Design review of a minibinder against CheW

The target is the chemotaxis protein CheW from Haloarculaceae, possibly a single domain of it.

Target sequence: MSGGTATVDAPEQVLVFSLGADRFCVGIDRIDEIVEADTVSSLPGAPPLVEGVMNLRGETTTVIDPSSVLDGDSTATTRQVIIFDTDDDRKVGWLVDRVHRVEDLADPETEPVEDNQYVEGILQTDDGFVLWVAPGPVHSRLD

Starting sequence of the 74-residue binder: SRPREEALARQLERDMREFERALREGAPPRELFPFFKKVPRQKKANPGLSERLRKRFVDNLNLMLELILEAAAQ

This is the structural model for those sequences.
Amino acid sequence: MSGGTATVDAPEQVLVFSLGADRFCVGIDRIDEIVEADTVSSLPGAPPLVEGVMNLRGETTTVIDPSSVLDGDSTATTRQVIIFDTDDDRKVGWLVDRVHRVEDLADPETEPVEDNQYVEGILQTDDGFVLWVAPGPVHSRLD
Amino acid sequence: SRPREEALARQLERDMREFERALREGAPPRELFPFFKKVPRQKKANPGLSERLRKRFVDNLNLMLELILEAAAQ
């Protein structure tokens, strides 16, 4: 689909995280919390996107490994889970190698990416390029 | 406007002091994260902020993030 729709505004602040040597970011508006990954229970037979589940305050949260759809090469012990509050009341966690920082995207200069439908654009930062990801399309893979 | 930016700057200071107090009193990470989430909502409600105030928002978010992650690792 067109990545240049008039309704796709870059979030004003993003959380930068890594999968291996690659940096990604997502808008912080949808992030509910960030927790350590030590309570994730693996699900035998789950598809590659699904890492497992965790219990947060009595509710089961599906934890995904986004490296399978973002083409990241996770090579380290996974350390953190970013919990998203989704529009359809699902709780979905992303298993990431490391959460780094918040960046301000006011008037960002983005370059389009054509070979990954989950990446909305590329941002240049002091630490290199960061791939901006929209969580909705990633979460739609769970349907 | 400048008066709204001054009021917002004072609210950022109050929020940061409240965050630091909660951290000092041993609040768990889940009770700290609402402070982190409040900042983007305040910025969104106040469009057209000066570059200096926008940087203060981001600096405060990063300090909160660092401290939340440190607390979660305990």

The site is built from strands and adjoining loops. On the target, it combines hydrophobic L15, I28, I31, I34, V99 and V102 with acidic D29, D32, E33 and D104, polar Q13, and basic R57 and R101. The binder faces it with helices 2 and 3. All structures and binding outcomes here are computer predictions, not measurements. Each candidate is made from, and compared with, the best design so far, called the parent sequence.

The first candidate is F36W, in helix 2, where the phenylalanine rests against target I28 and V102. Predicted binding stays about level, so the parent sequence stands. The tryptophan keeps both contacts, reaches target I31 and hydrogen bonds to the I28 backbone, while binder F33 and K37 each lose an interaction with I31. Gains and losses may cancel.

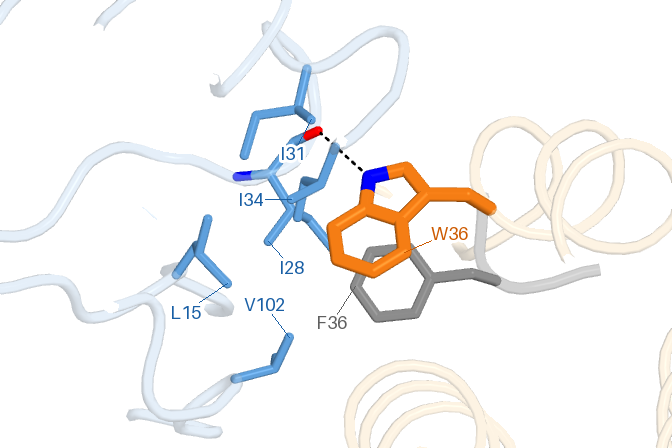
F36W near target I28, I31 and V102, with the old side chain in gray, the new one in orange and target residues in blue. Here and below, any dashes link polar atoms that lie close in one sampled model; only those that persist from model to model count as bonds in the text.

N62Y replaces a helix 3 asparagine that touches target V102 and hydrogen bonds to its backbone. Swap in tyrosine and the design is predicted to be a far weaker binder, with no reliable docking arrangement. A bulky ring probably cannot reproduce the short amide's close approach to the strand.

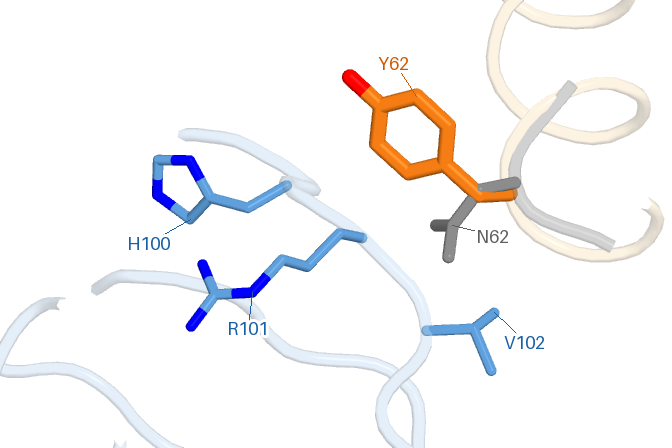
N62Y laid onto the earlier design's pose, beside target H100, R101 and V102.

F33Y and K37L come together in helix 2. The phenylalanine lies across target I31 through I34, and the lysine hydrogen bonds to the backbone of D29 and I31. Under this pair, the modelled interface becomes weaker, and the binder's placement is uncertain. Leucine cannot make the lysine's hydrogen bonds, though the added tyrosine hydroxyl could also contribute.

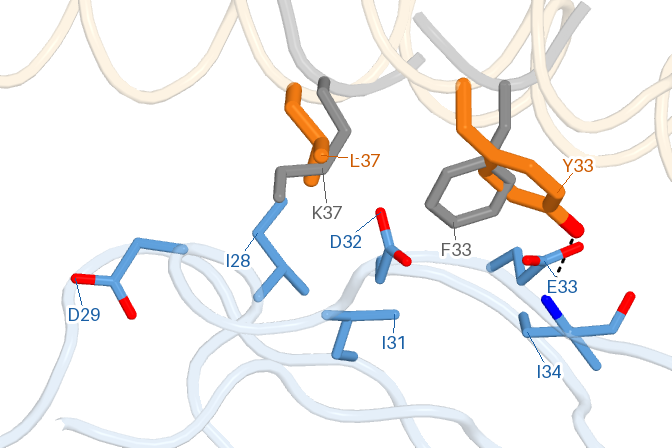
F33Y and K37L with target D29 and I31 through I34.

R54L and N62E change two helix 3 residues, one forming a salt bridge with target D104 and the other bonding to the V102 backbone. This candidate is expected to associate far less readily than the parent sequence. No dependable bound structure emerges. Both mutations remove hydrogen bond donors, and their effects cannot be separated.

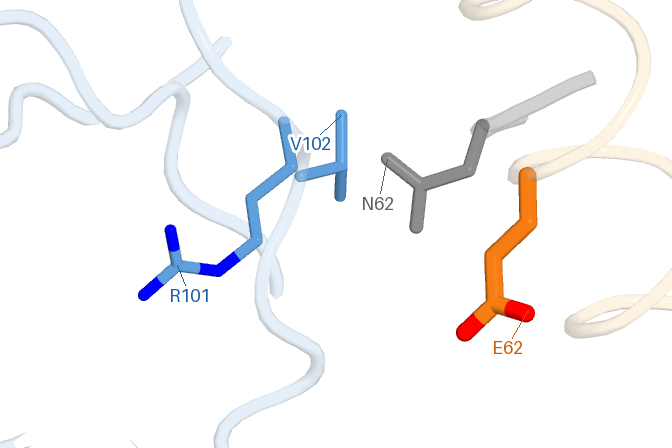
N62E near target R101 and V102.

K37D and K43H replace the lysine at the target's D29 and I31 backbone and the one paired with E12 and D104. The candidate underperforms the parent sequence in predicted binding and has no well-defined position on the target. Losing positive charge while adding an acid plausibly suits this acidic surface poorly.

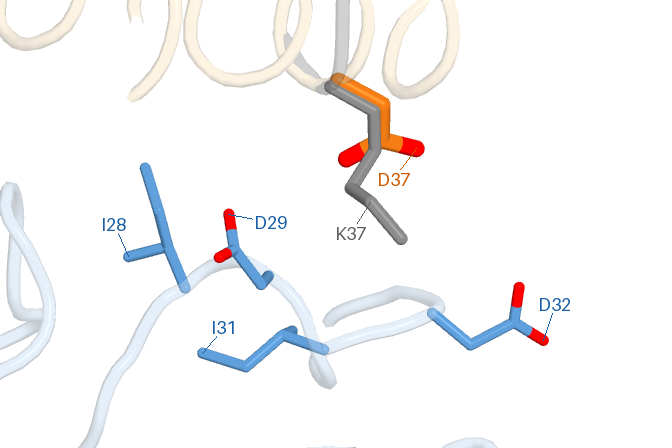
K37D laid onto the earlier design's pose, near target D29, I31 and D32.

L65V shortens a helix 3 leucine that sits against target L15, V99 and R101. Predicted binding drops. Valine only grazes target I34, V99 and H100, and binder F36 loses its contact with V102. The hydrophobic patch seems to need leucine's reach.

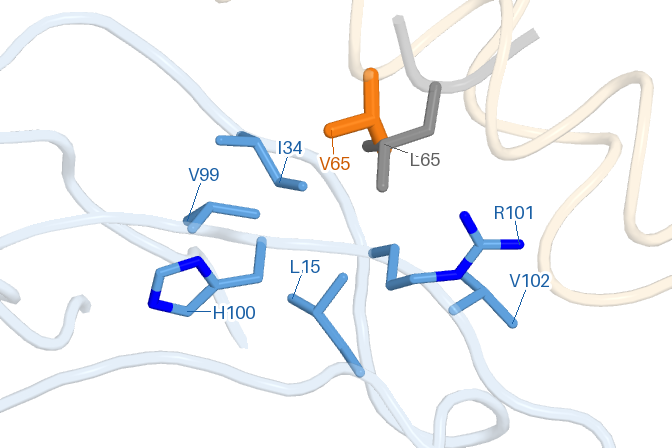
L65V among target L15, I34, V99 and R101.

F33T exchanges the ring spanning target I31 through I34 for a small polar side chain. With threonine, the design ends up a weaker binder in the prediction. Only the E33 contact remains, and binder K37 trades its I31 backbone bond for a salt bridge with D32. The ring likely supplies broad coverage and helps position its neighbors.

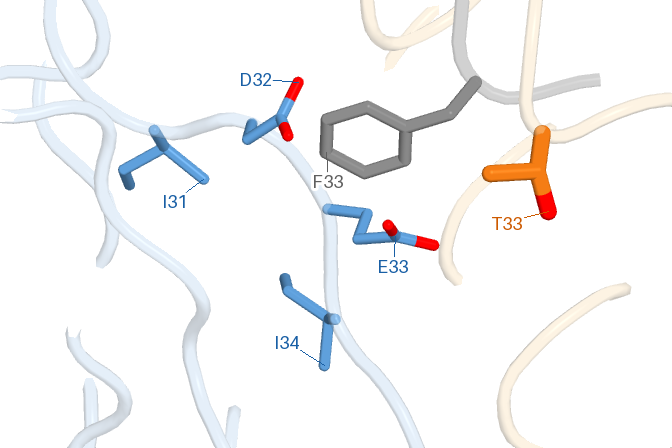
F33T facing target I31, D32, E33 and I34.

P34Q and P40E replace two helix 2 prolines. P34 has no steady target contact, while P40 leans on target I28. The computed interface becomes far stronger, and this candidate becomes the parent sequence. Q34 just brushes target D32. E40 keeps the I28 contact and, along with binder K43, hydrogen bonds to Q13, although it sits near the like charge of D29. Removing prolines may let the helix settle better, but neither mutation can be credited alone.

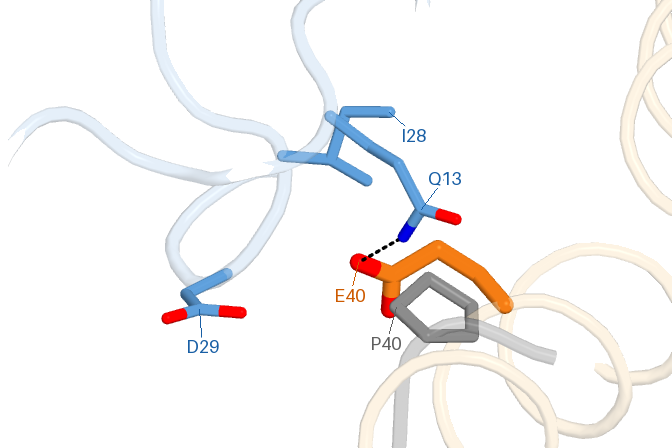
P40E beside target Q13, I28 and D29.

K43L removes a lysine that now hydrogen bonds to target Q13 and forms a salt bridge with D104. The variant is predicted to associate about as readily as the parent sequence, which is retained. Leucine still touches Q13, but the lysine's polar interactions disappear, as does binder E40's bond to Q13. These links appear dispensable here.

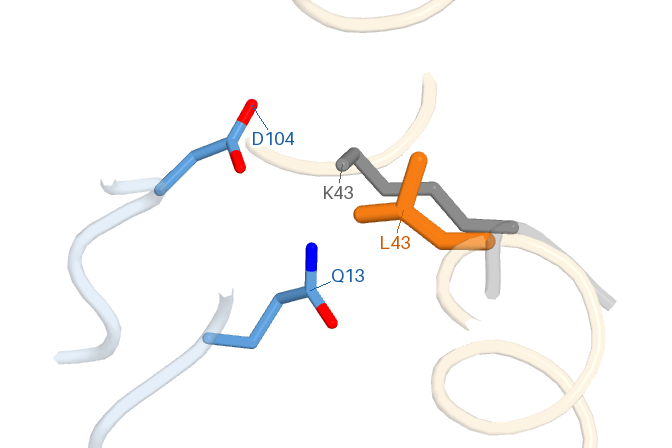
K43L with target Q13 and D104.

K37N changes, on its own, the lysine bonded to the backbone of target D29 and I31. In modelled binding, it falls far short of the parent sequence. The binder shifts, with N37 touching target E33 and bonding to the I34 backbone, and binder R30 leaving E33 and R57. Lysine's length and charge probably hold helix 2 in register, consistent with the earlier pairs that placed leucine or aspartate here.

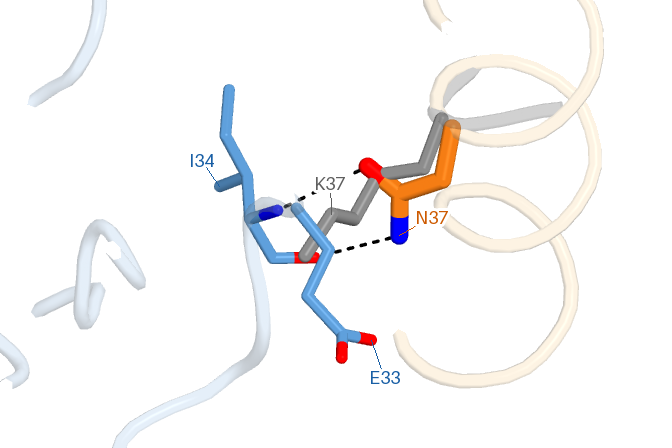
K37N near target E33 and I34, with the old binder laid onto the new pose.

R30M and N62E alter a helix 2 arginine lying against target E33 and the similarly charged R57, and the asparagine bonded to the V102 backbone. Predicted binding drops sharply, and the model cannot place the binder with confidence. N62E, shared with an earlier unfavorable pair, is the likelier cause, though it is not isolated.

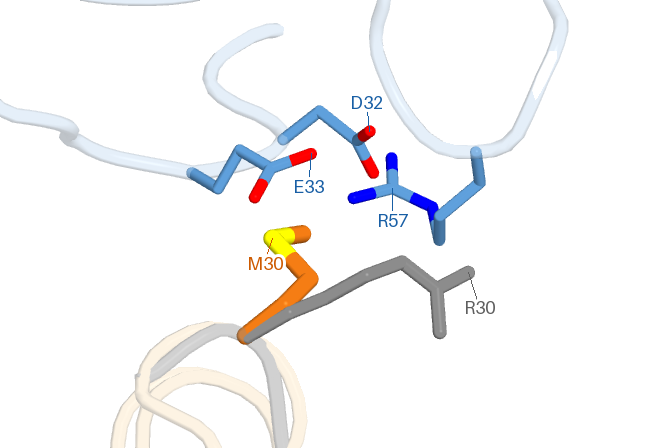
R30M laid onto the earlier design's pose, near target D32, E33 and R57.

A73N enlarges an alanine at the end of helix 3 that lightly touches target E36. The result is a weaker predicted binder. Asparagine makes the same faint contact, so the contacts do not explain the loss.

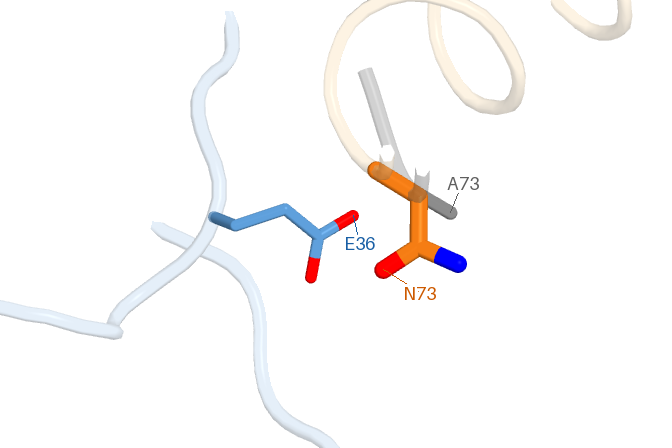
A73N beside target E36.

E40A trims the glutamate that bonds to target Q13, touches I28 and lies near D29. Under this mutation, the modelled interface becomes stronger, and the candidate is the new parent sequence, retaining Q34. A40 hydrogen bonds to Q13 through its own backbone. Binder K43 moves from Q13 to lie against D104, and R54 gains contact with A106. Relief of repulsion from D29 is a likely reason, and the glutamate side chain was apparently unnecessary for the earlier gain.

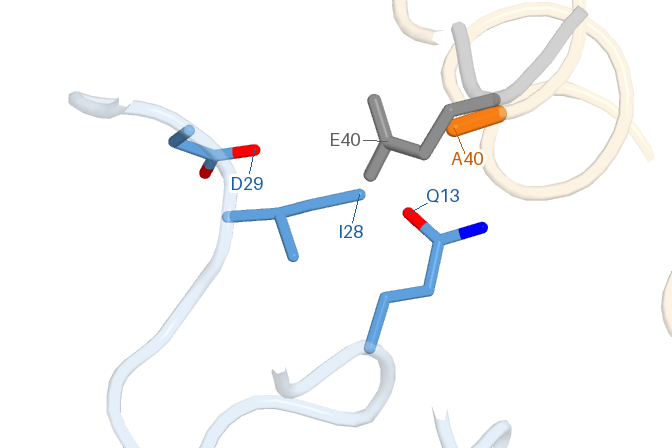
E40A with target Q13, I28 and D29.

R30K and K43R exchange basic residues. The arginine pairs with target D32 and touches E33 and R57, while the lysine pairs with D104. Association is expected to be about as ready as before, and the parent sequence stays. K30 forms salt bridges with D32 and E33, and R43 with E12 and D104. Preserving charge seems to preserve their roles, with no net benefit from the extra bridges.

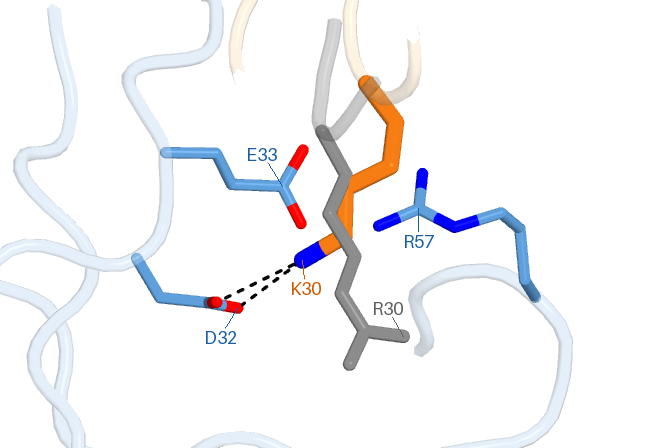
R30K near target D32, E33 and R57.

R52A removes a helix 3 arginine that makes no lasting target contact. The candidate performs like the parent sequence in predicted binding and is not carried forward. Alanine makes no steady contact either, as suits a position outside the interface.

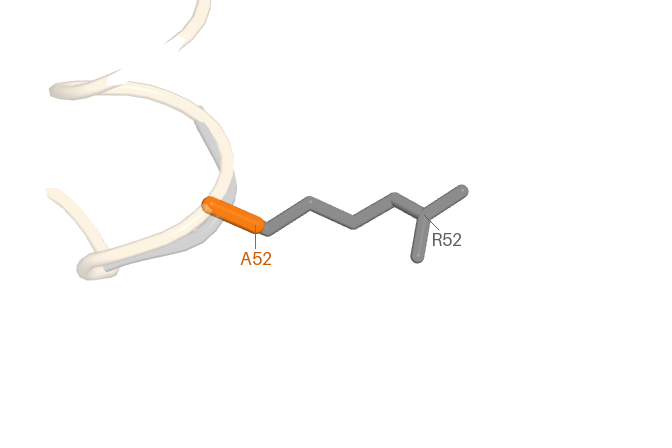
R52A, with no target residue close enough to be drawn.

N62L puts a hydrophobic side chain of similar size in place of the asparagine bonded to the target's V102 backbone. Predicted binding falls steeply. Leucine merely skims target H100 and R101, and binder R54 loses its D104 salt bridge and A106 contact. This suggests that the amide's hydrogen bonding, beyond its size, anchors helix 3.

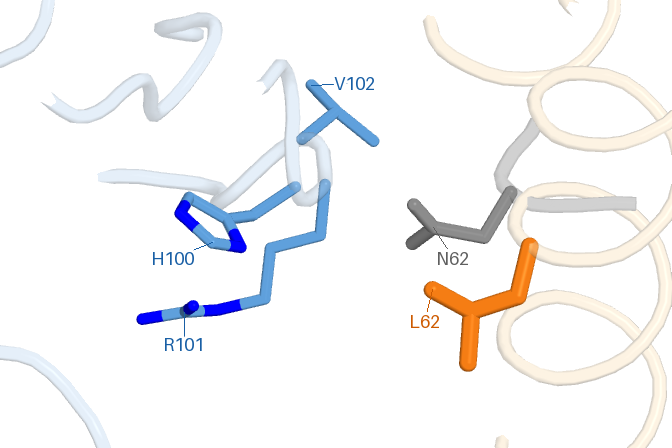
N62L beside target H100, R101 and V102.

F36R and N62D change two residues that meet target V102, the first through its ring and the second through a bond to the backbone. The design ends up a far weaker predicted binder, without a trustworthy bound arrangement. Arginine brings charge to a hydrophobic spot, and aspartate keeps asparagine's shape but lacks its donor group. Either could be responsible.

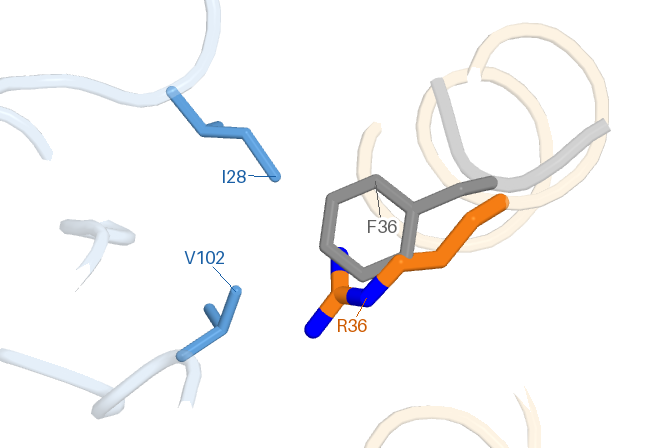
F36R near target I28 and V102.

P29M and N62M replace a helix 2 proline that grazes target E33 and I34, and the asparagine at the V102 backbone. The computed interface becomes far weaker. M29 makes the same light contacts, while M62 lies against R101 and V102 without the hydrogen bond. Losing that bond is the likelier explanation, in line with the other mutations at position 62.

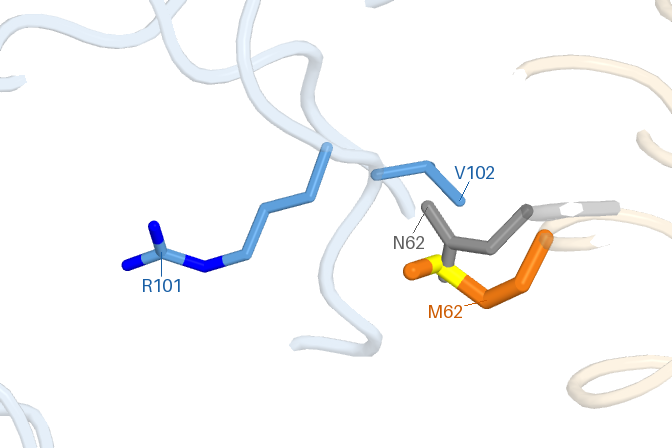
N62M against target R101 and V102.

The best design overall is the E40A candidate, which differs from the start by P34Q and P40A. It is predicted to bind far better than the starting design, with a confidently modelled interface.

Final sequence: SRPREEALARQLERDMREFERALREGAPPRELFQFFKKVARQKKANPGLSERLRKRFVDNLNLMLELILEAAAQ

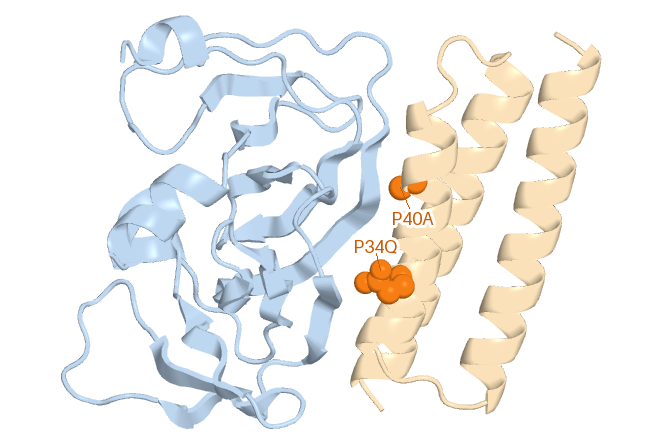
The final complex, with the target in pale blue, the binder in pale orange and side chains that differ from the start as orange spheres.

The predictions favor a binder that hydrogen bonds to this target's exposed backbone at two places: N62 to target V102, and K37 to target D29 and I31. Every candidate that replaces either residue fares worse, and new contacts do not compensate. Around these anchors, they favor F33 across target I31 through I34, an aromatic ring at position 36 against V102, and leucine at position 65 to reach L15.

They also favor glutamine at position 34 together with alanine at 40 over the two prolines, and alanine over asparagine at 73. Basic residues at 30, 43 and 54 complement target D32 and D104, although position 43 tolerates leucine, and position 52 does not need its arginine. The changes to avoid, by these predictions, are replacing either anchor, shrinking the side chains at 33 or 65, and placing an acid next to target D29.